Target, an HTH domain-containing protein from Halobacteria: MPRRRNSDSGQYEEVYSTENIVELLRNTRLGTSEVADELGGHRTTAHERLHELKQGGVVTCQRVGNTQIWSLNDEEAH

Starting design, a 90-residue minibinder: GPESERSASKSLEYYQDHAEVVLSDFLDAAAKAGLGGRISPELEERIRARLQRLAEELYEALRRGEGLSYREVKRRYMEAILEEVRRALQ

In silico complex, binder last:
């Protein structure tokens, strides 16, 4: 039986779906690695997804010291 | 694709966040290997400072049309981390 890779673009998308990220960030602010740790996905995938959502206006980030802290855009926080 | 080219609004913050991700992965791997105590807060701060300078260099290279791929950027960050660790543990 051939070994299957555990990574699948569909699986990564489901972990970092817009709804999952919005729900996670609804009442908290987290760095990229913390988002990945909370949702159980790969950190580099979280990095790509969060920056895509930023371009789409869903999330924003603020630099705090050396890190980027993610939060919902105001309209998504409703 | 065109989205990647418009996403070339890859900002300095994009590069700096990528560096923090690579460092986080390294620190987690070191902790799992039982080596986390060998990475002092002072060493970690020195690594971060170096990675911030490297992120600035890589961002400037992107602006001049000399940008590196995502994989090559990760390699550059990891090489910088390992160099600092090697120096600190001598």
């Amino acid at each position: 039986m051939p070994r299957r890779r555990n990574s699948d673009s569909g699986q990564y998308e489901e972990v970092y779906s817009t709804e999952n990220i919005v729900e996670l960030l609804r009442n908290t602010r987290l760095g990229t690695s913390e988002v990945a740790d909370e949702l159980g996905g790969h950190r580099t995938t979280a990095h790509e997804r969060l920056h895509e959502l930023k371009q789409g206006g869903v999330v924003t980030c603020q630099r705090v010291g050396n890190t980027q802290i993610w939060s919902l855009n105001d309209e998504e926080a409703h | 694709g065109p989205e990647s080219e418009r996403s070339a609004s890859k900002s300095l913050e994009y590069y700096q966040d990528h560096a923090e991700v690579v460092l986080s992965d390294f620190l987690d791997a070191a902790a799992k290997a039982g080596l986390g105590g060998r990475i002092s807060p002072e060493l970690e701060e020195r690594i971060r400072a170096r990675l911030q300078r490297l992120a600035e260099e890589l961002y400037e290279a992107l602006r001049r049309g000399e940008g590196l791929s995502y994989r090559e950027v990760k390699r550059r960050y990891m090489e910088a981390i390992l160099e600092e660790v090697r120096r600190a543990l001598q």

The site centers on target helix residues R43, T44, H47 and H51, bordered by T32, R63, N66 and Q68. The binder's first helix makes most of the contacts, assisted by R48 in its second helix and Y70 in its third. All structures and binding outcomes here are computed, and none has been checked by experiment.

## Candidate 1: Y14N, S24E, Y70L

The starting design is the first baseline. Its Y14 lies against target H47 and H51, S24 hydrogen-bonds to target R43, and Y70 contacts target T44 and H47. With these replacements, the candidate is a poorer predicted binder. No reliable bound structure emerges, so lost aromatic packing is only a possible cause.

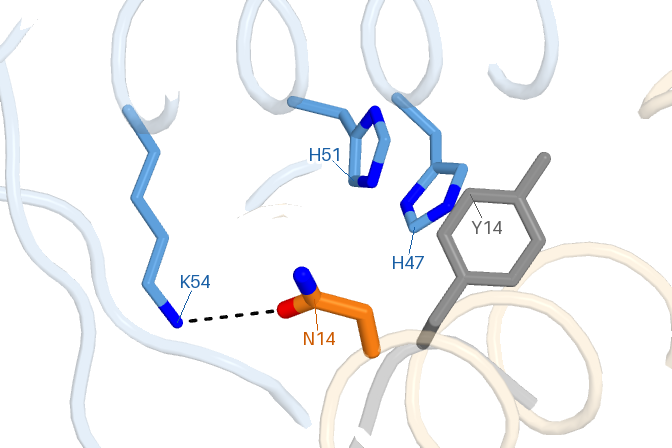
Y14N is shown near target H47, H51 and K54, with the old side chain gray, the new one orange and target residues blue. Throughout, dashed lines are the polar contacts of just the one model drawn; the text goes by what most predictions agree on, which may be fewer bonds.

## Candidate 2: E13D, H18L

In the first helix, E13 rests on target Q68 and H18 on target H47. Replacing both is predicted to strengthen binding, and the pair enters the baseline. D13 only grazes Q68, while L18 keeps the H47 packing and adds a backbone hydrogen bond. Binder K74 also meets target T44. A nonpolar neighbor may suit the H47 ring, although neither replacement is tested alone.

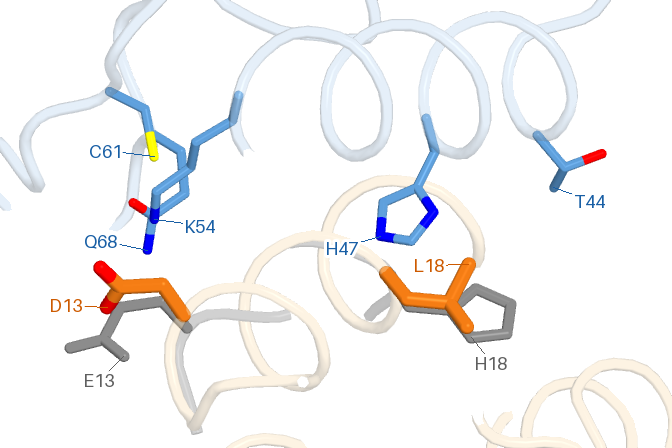
E13D and H18L appear with target T44, H47, K54 and Q68.

## Candidate 3: D17G, K32R, K74I

Binder D17 hydrogen-bonds to target T32 and H51 and lies against H47 and Q68. Binder K74 touches target T44, while K32 has no lasting contact. The candidate is a better predicted binder and becomes the baseline. G17 makes little contact, and R32 and I74 none that persists. Binder Y14 now reaches target E48 and D13 gains a backbone hydrogen bond with target Q68, while Y70 leaves target H47. Removing the side chain at 17 may let the helix settle, but the credit belongs to the set.

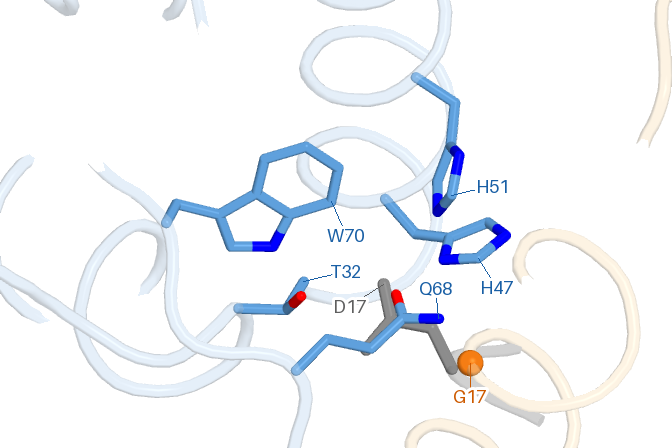
D17G is shown among target T32, H47, H51 and Q68.

## Candidate 4: P2S, G17S

P2 is a binder loop residue without steady contacts, and G17 skims target H47 and Q68. This candidate is expected to be a weaker binder, so the baseline stands. S17 hydrogen-bonds to both residues, but binder R48 loses target N66. The new bonds may not repay the cost of accommodating a side chain here.

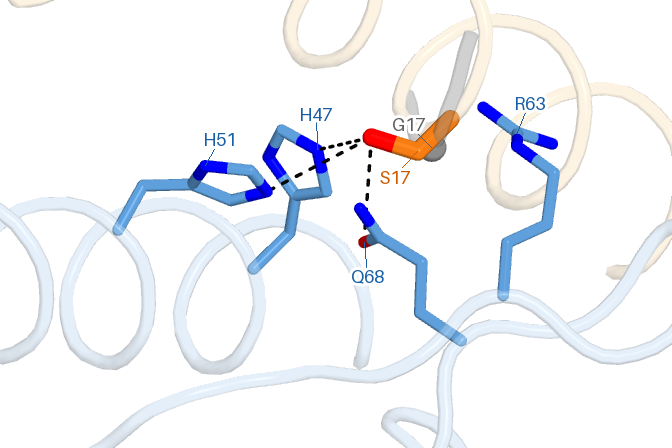
G17S appears beside target H47, H51, R63 and Q68.

## Candidate 5: S4D, R6K, Y14H

Binder loop residues S4 and R6 lack steady contacts, whereas Y14 lies against target H47, E48 and H51 and hydrogen-bonds to E48. The replacements are predicted to weaken binding and are dropped. H14 retains H47 and H51 but loses E48, and binder Q16 loses its bond to target R63. The smaller ring may cover this surface less well.

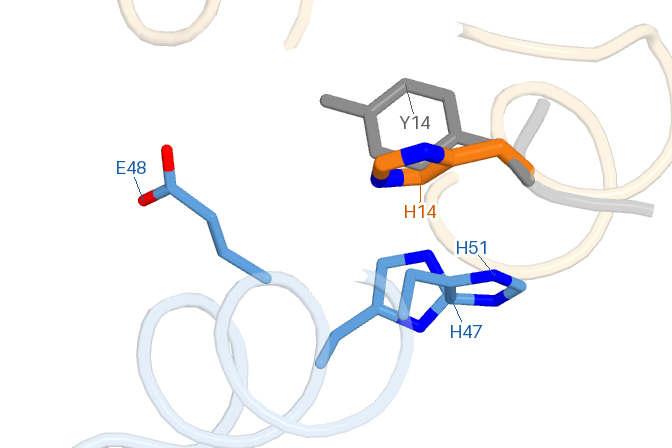
Y14H is drawn with target H47, E48 and H51.

## Candidate 6: E5P, L18N

Binder E5 sits in the loop without a regular partner, and L18 leans on target H47. The result is a much poorer predicted binder and is set aside. P5 brushes target Q55, N18 still meets H47, and binder S24 loses its bond to target R43. A polar amide may be costly to bury here, though proline could also disturb the loop.

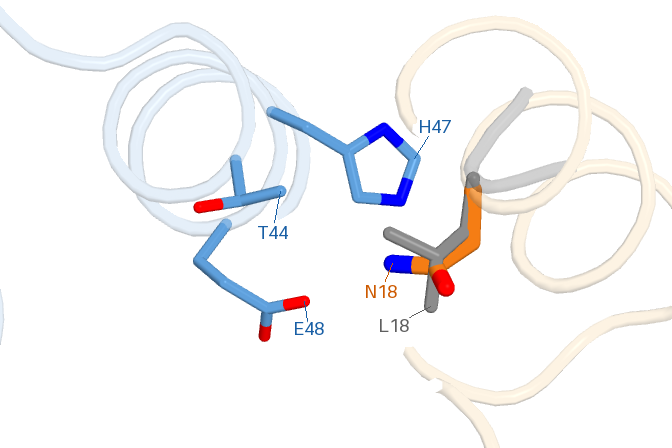
L18N is shown beside target T44, H47 and E48.

## Candidate 7: S9F

S9, in the loop before the binder's first helix, touches target Q55. This single replacement is predicted to strengthen binding and is carried forward. F9 spreads across target E48, H51, E52 and Q55. Its broad ring probably exploits the histidine ring and the carbon stems of the other side chains: polar residues also offer surface for packing.

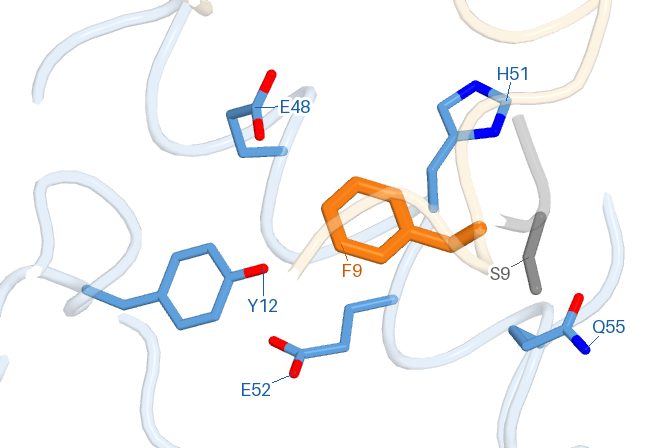
S9F appears with target E48, H51, E52 and Q55.

## Candidate 8: Y14D

Binder Y14 spans target H47, E48 and H51. With aspartate there, the design is expected to be a far weaker binder, and tyrosine stays. The bound arrangement is uncertain, but removing a ring and placing negative charge near E48 are both plausible penalties.

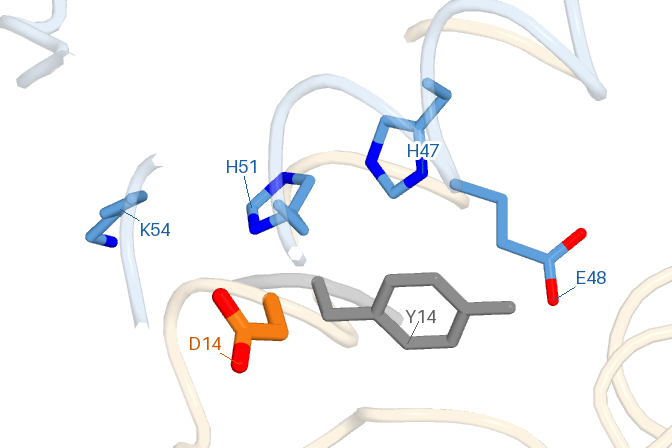
Y14D is drawn near target H47, E48, H51 and K54.

## Candidate 9: Y70S

From the third helix, binder Y70 contacts target T44 and E48 and hydrogen-bonds to T44. Serine gives a better predicted binder and a new baseline. S70 hydrogen-bonds to E48, while binder Y14 lets go of it. A small polar group may fit this edge more easily, though the contacts alone do not explain the gain.

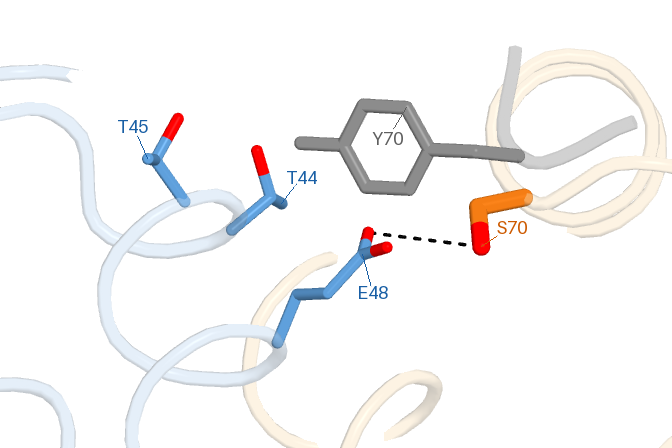
Y70S is shown with target T44, T45 and E48.

## Candidate 10: G17Q, V21T

Binder G17 grazes target H47 and Q68, and V21, a helical turn away, nestles among target T32, R43, T44 and H47. The pair is predicted to weaken binding greatly and is discarded. Q17 meets Q68, but binder D13 loses its backbone bond there, and T21 loses T32 and H47. Crowding at 17, polarity at 21, or both could be responsible.

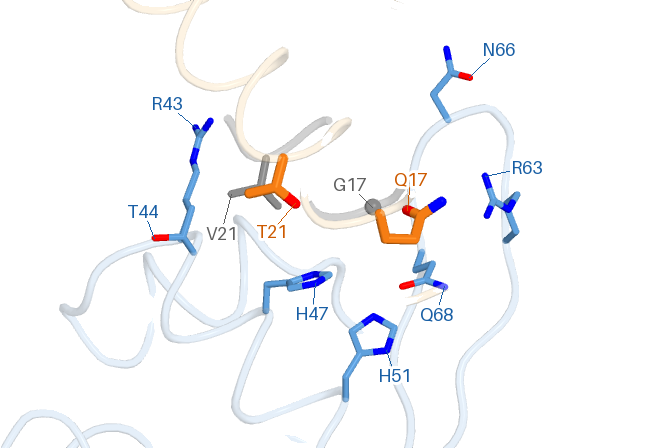
V21T and G17Q appear with target R43, T44, H47 and Q68.

## Candidate 11: F9I, D28R

Binder F9 covers target E48, H51, E52 and Q55, and D28 forms a salt bridge with target R43. The candidate is a far poorer predicted binder, leaving the baseline unchanged. It cannot be placed reliably on the target. Isoleucine lacks the flat ring and arginine may repel R43, so either could contribute.

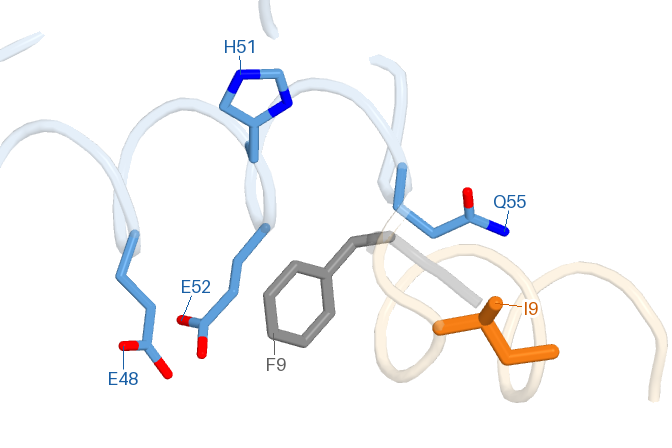
F9I is shown near target E48, H51, E52 and Q55, with the variant superimposed on the earlier design's pose.

## Candidate 12: V21S

Binder V21, which contacts target T32, R43, T44 and H47, is now replaced alone. The design is expected to be a much weaker binder, so valine remains. Like threonine, serine keeps R43 and T44 but loses T32 and H47. This shared pattern suggests that the spot needs nonpolar bulk.

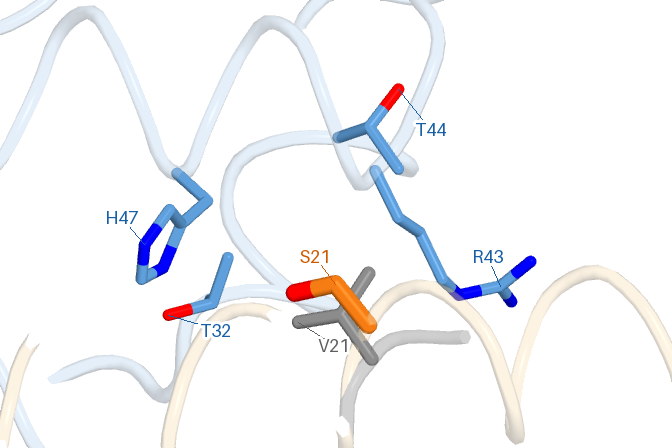
V21S is drawn among target T32, R43, T44 and H47.

## Candidate 13: E20I, D25A

In the first helix, E20 rests against target N66 and D25 lightly touches target R43. Replacing these acids is predicted to weaken binding sharply, and both are retained. No dependable complex is available to explain why, though losing negative charge near the target's arginines may matter.

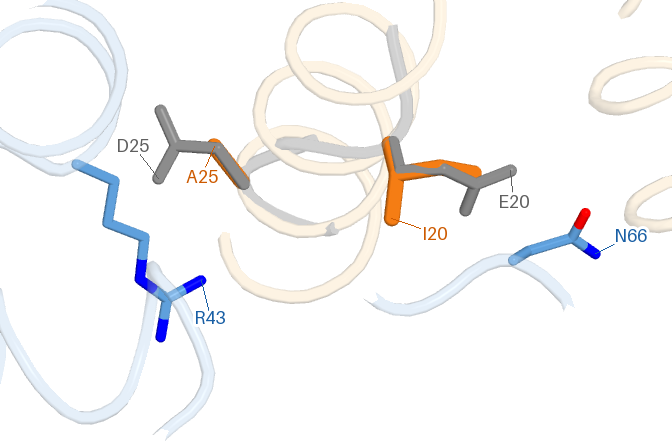
D25A and E20I appear near target R43 and N66, with the variant overlaid on the earlier design's pose.

## Candidate 14: F9R, L18A, S24P

Binder F9 covers the patch around target H51, L18 contacts target T44 and H47, and S24 hydrogen-bonds to target R43. This combination is a poorer predicted binder and is not kept. R9 merely brushes target Q55, A18 loses T44, and P24 touches R43 without the bond. Reduced packing is a likely cause, and proline may also strain the helix.

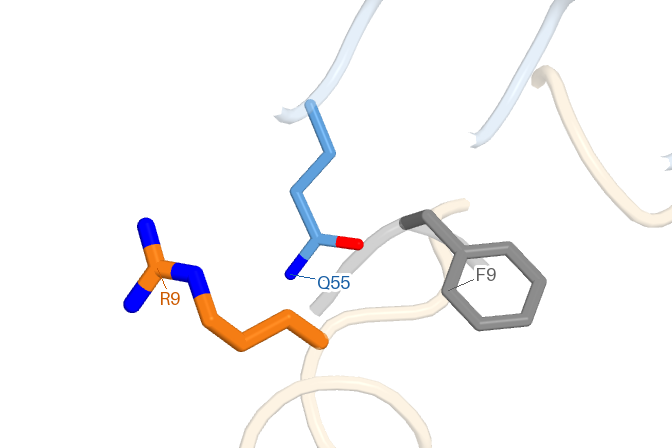
F9R is shown beside target Q55, with the old binder superimposed on the new pose.

## Candidate 15: L18Y, S24T, Q52E

Binder L18 sits on target T44 and H47, S24 bonds to target R43, and Q52 in the binder's second helix has no steady contact. The candidate is expected to be a far weaker binder, and the baseline holds. Y18 adds packing and a hydrogen bond with target E48, but binder F9 loses E48, and T24 only skims target S33 and R43. The larger residue at 18 may displace useful contacts, although its effect is not isolated.

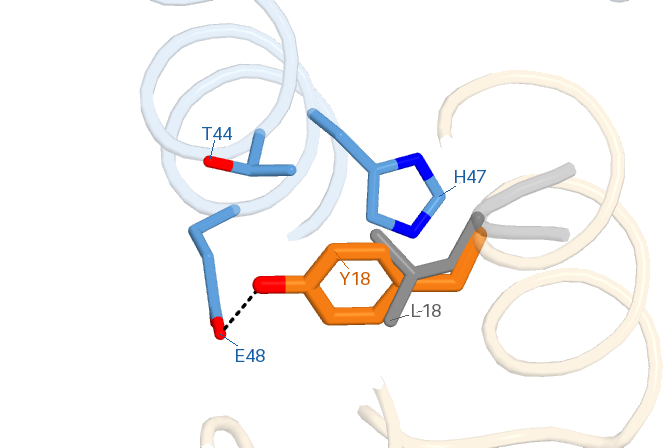
L18Y appears with target T44, H47 and E48.

## Candidate 16: Y14R

In this baseline, Y14 lies against target H47 and H51. Arginine is predicted to weaken binding greatly and is rejected. R14 forms a salt bridge with target E48 but loses the packing against H47, and binder F9 loses target E48 and H51. A charge pair apparently cannot substitute for the aromatic packing.

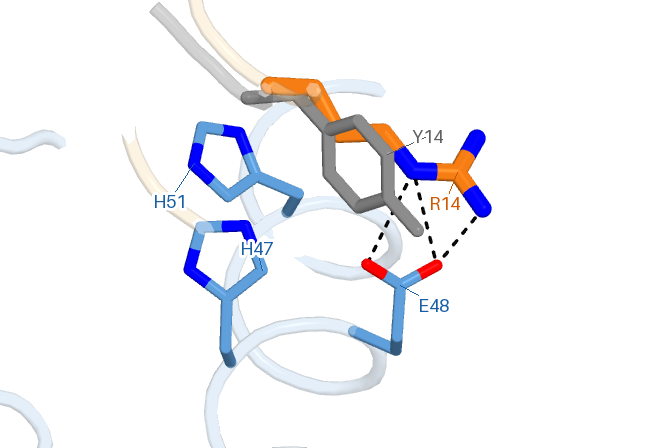
Y14R is drawn beside target H47, E48 and H51.

## Candidate 17: S24L, L82E

Binder S24 hydrogen-bonds to target R43, while L82 in the third helix has no lasting target contact. The candidate is a better predicted binder, and both replacements are kept. L24 only grazes target S33 and R43, E82 stays off the interface, and binder Y14 regains target E48. The contacts offer no clear explanation, though leucine may stabilize the first helix.

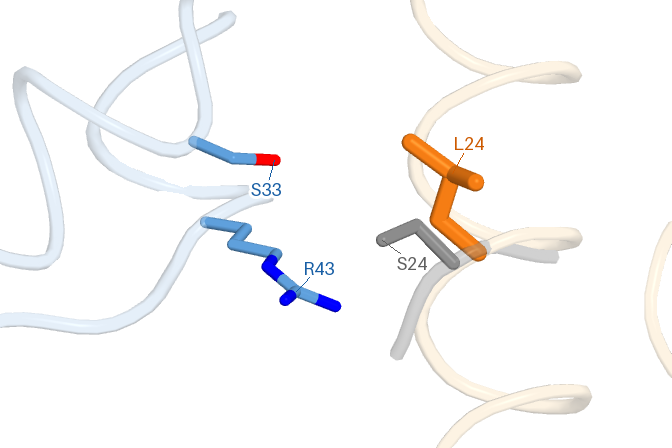
S24L is shown near target S33 and R43.

## The resulting design

Candidate 17 is the best overall and is expected to be a far stronger binder than the start. It carries S9F, E13D, D17G, H18L, S24L, K32R, Y70S, K74I and L82E.

Final sequence: GPESERSAFKSLDYYQGLAEVVLLDFLDAAARAGLGGRISPELEERIRARLQRLAEELYEALRRGEGLSSREVIRRYMEAIEEEVRRALQ

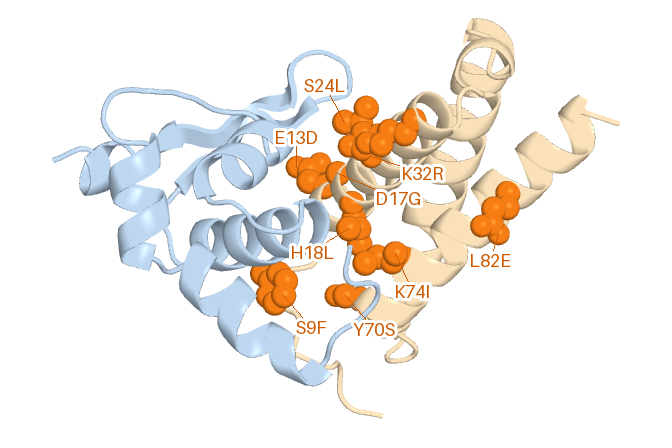
The final complex shows the target in pale blue and the binder in pale orange, with side chains that differ from the start as orange spheres.

The predictions favor aromatic and nonpolar side chains laid along the target helix from R43 to Q55. Single replacements support binder F9 and Y14 around target H51, and V21 against target T32, R43 and T44. Combined replacements suggest leucine at binder position 18 and glycine at 17.

Around this core, the predictions favor a small serine at binder position 70 and retain acidic residues: D13 pairs with target K54, D25 and D28 pair with target R43, and E20 rests on target N66. They argue against replacing Y14 or making position 21 polar and, less directly, against enlarging 17, changing L18 or removing the acids near target R43. A new hydrogen bond or salt bridge is not enough to improve predicted binding when the core packing suffers.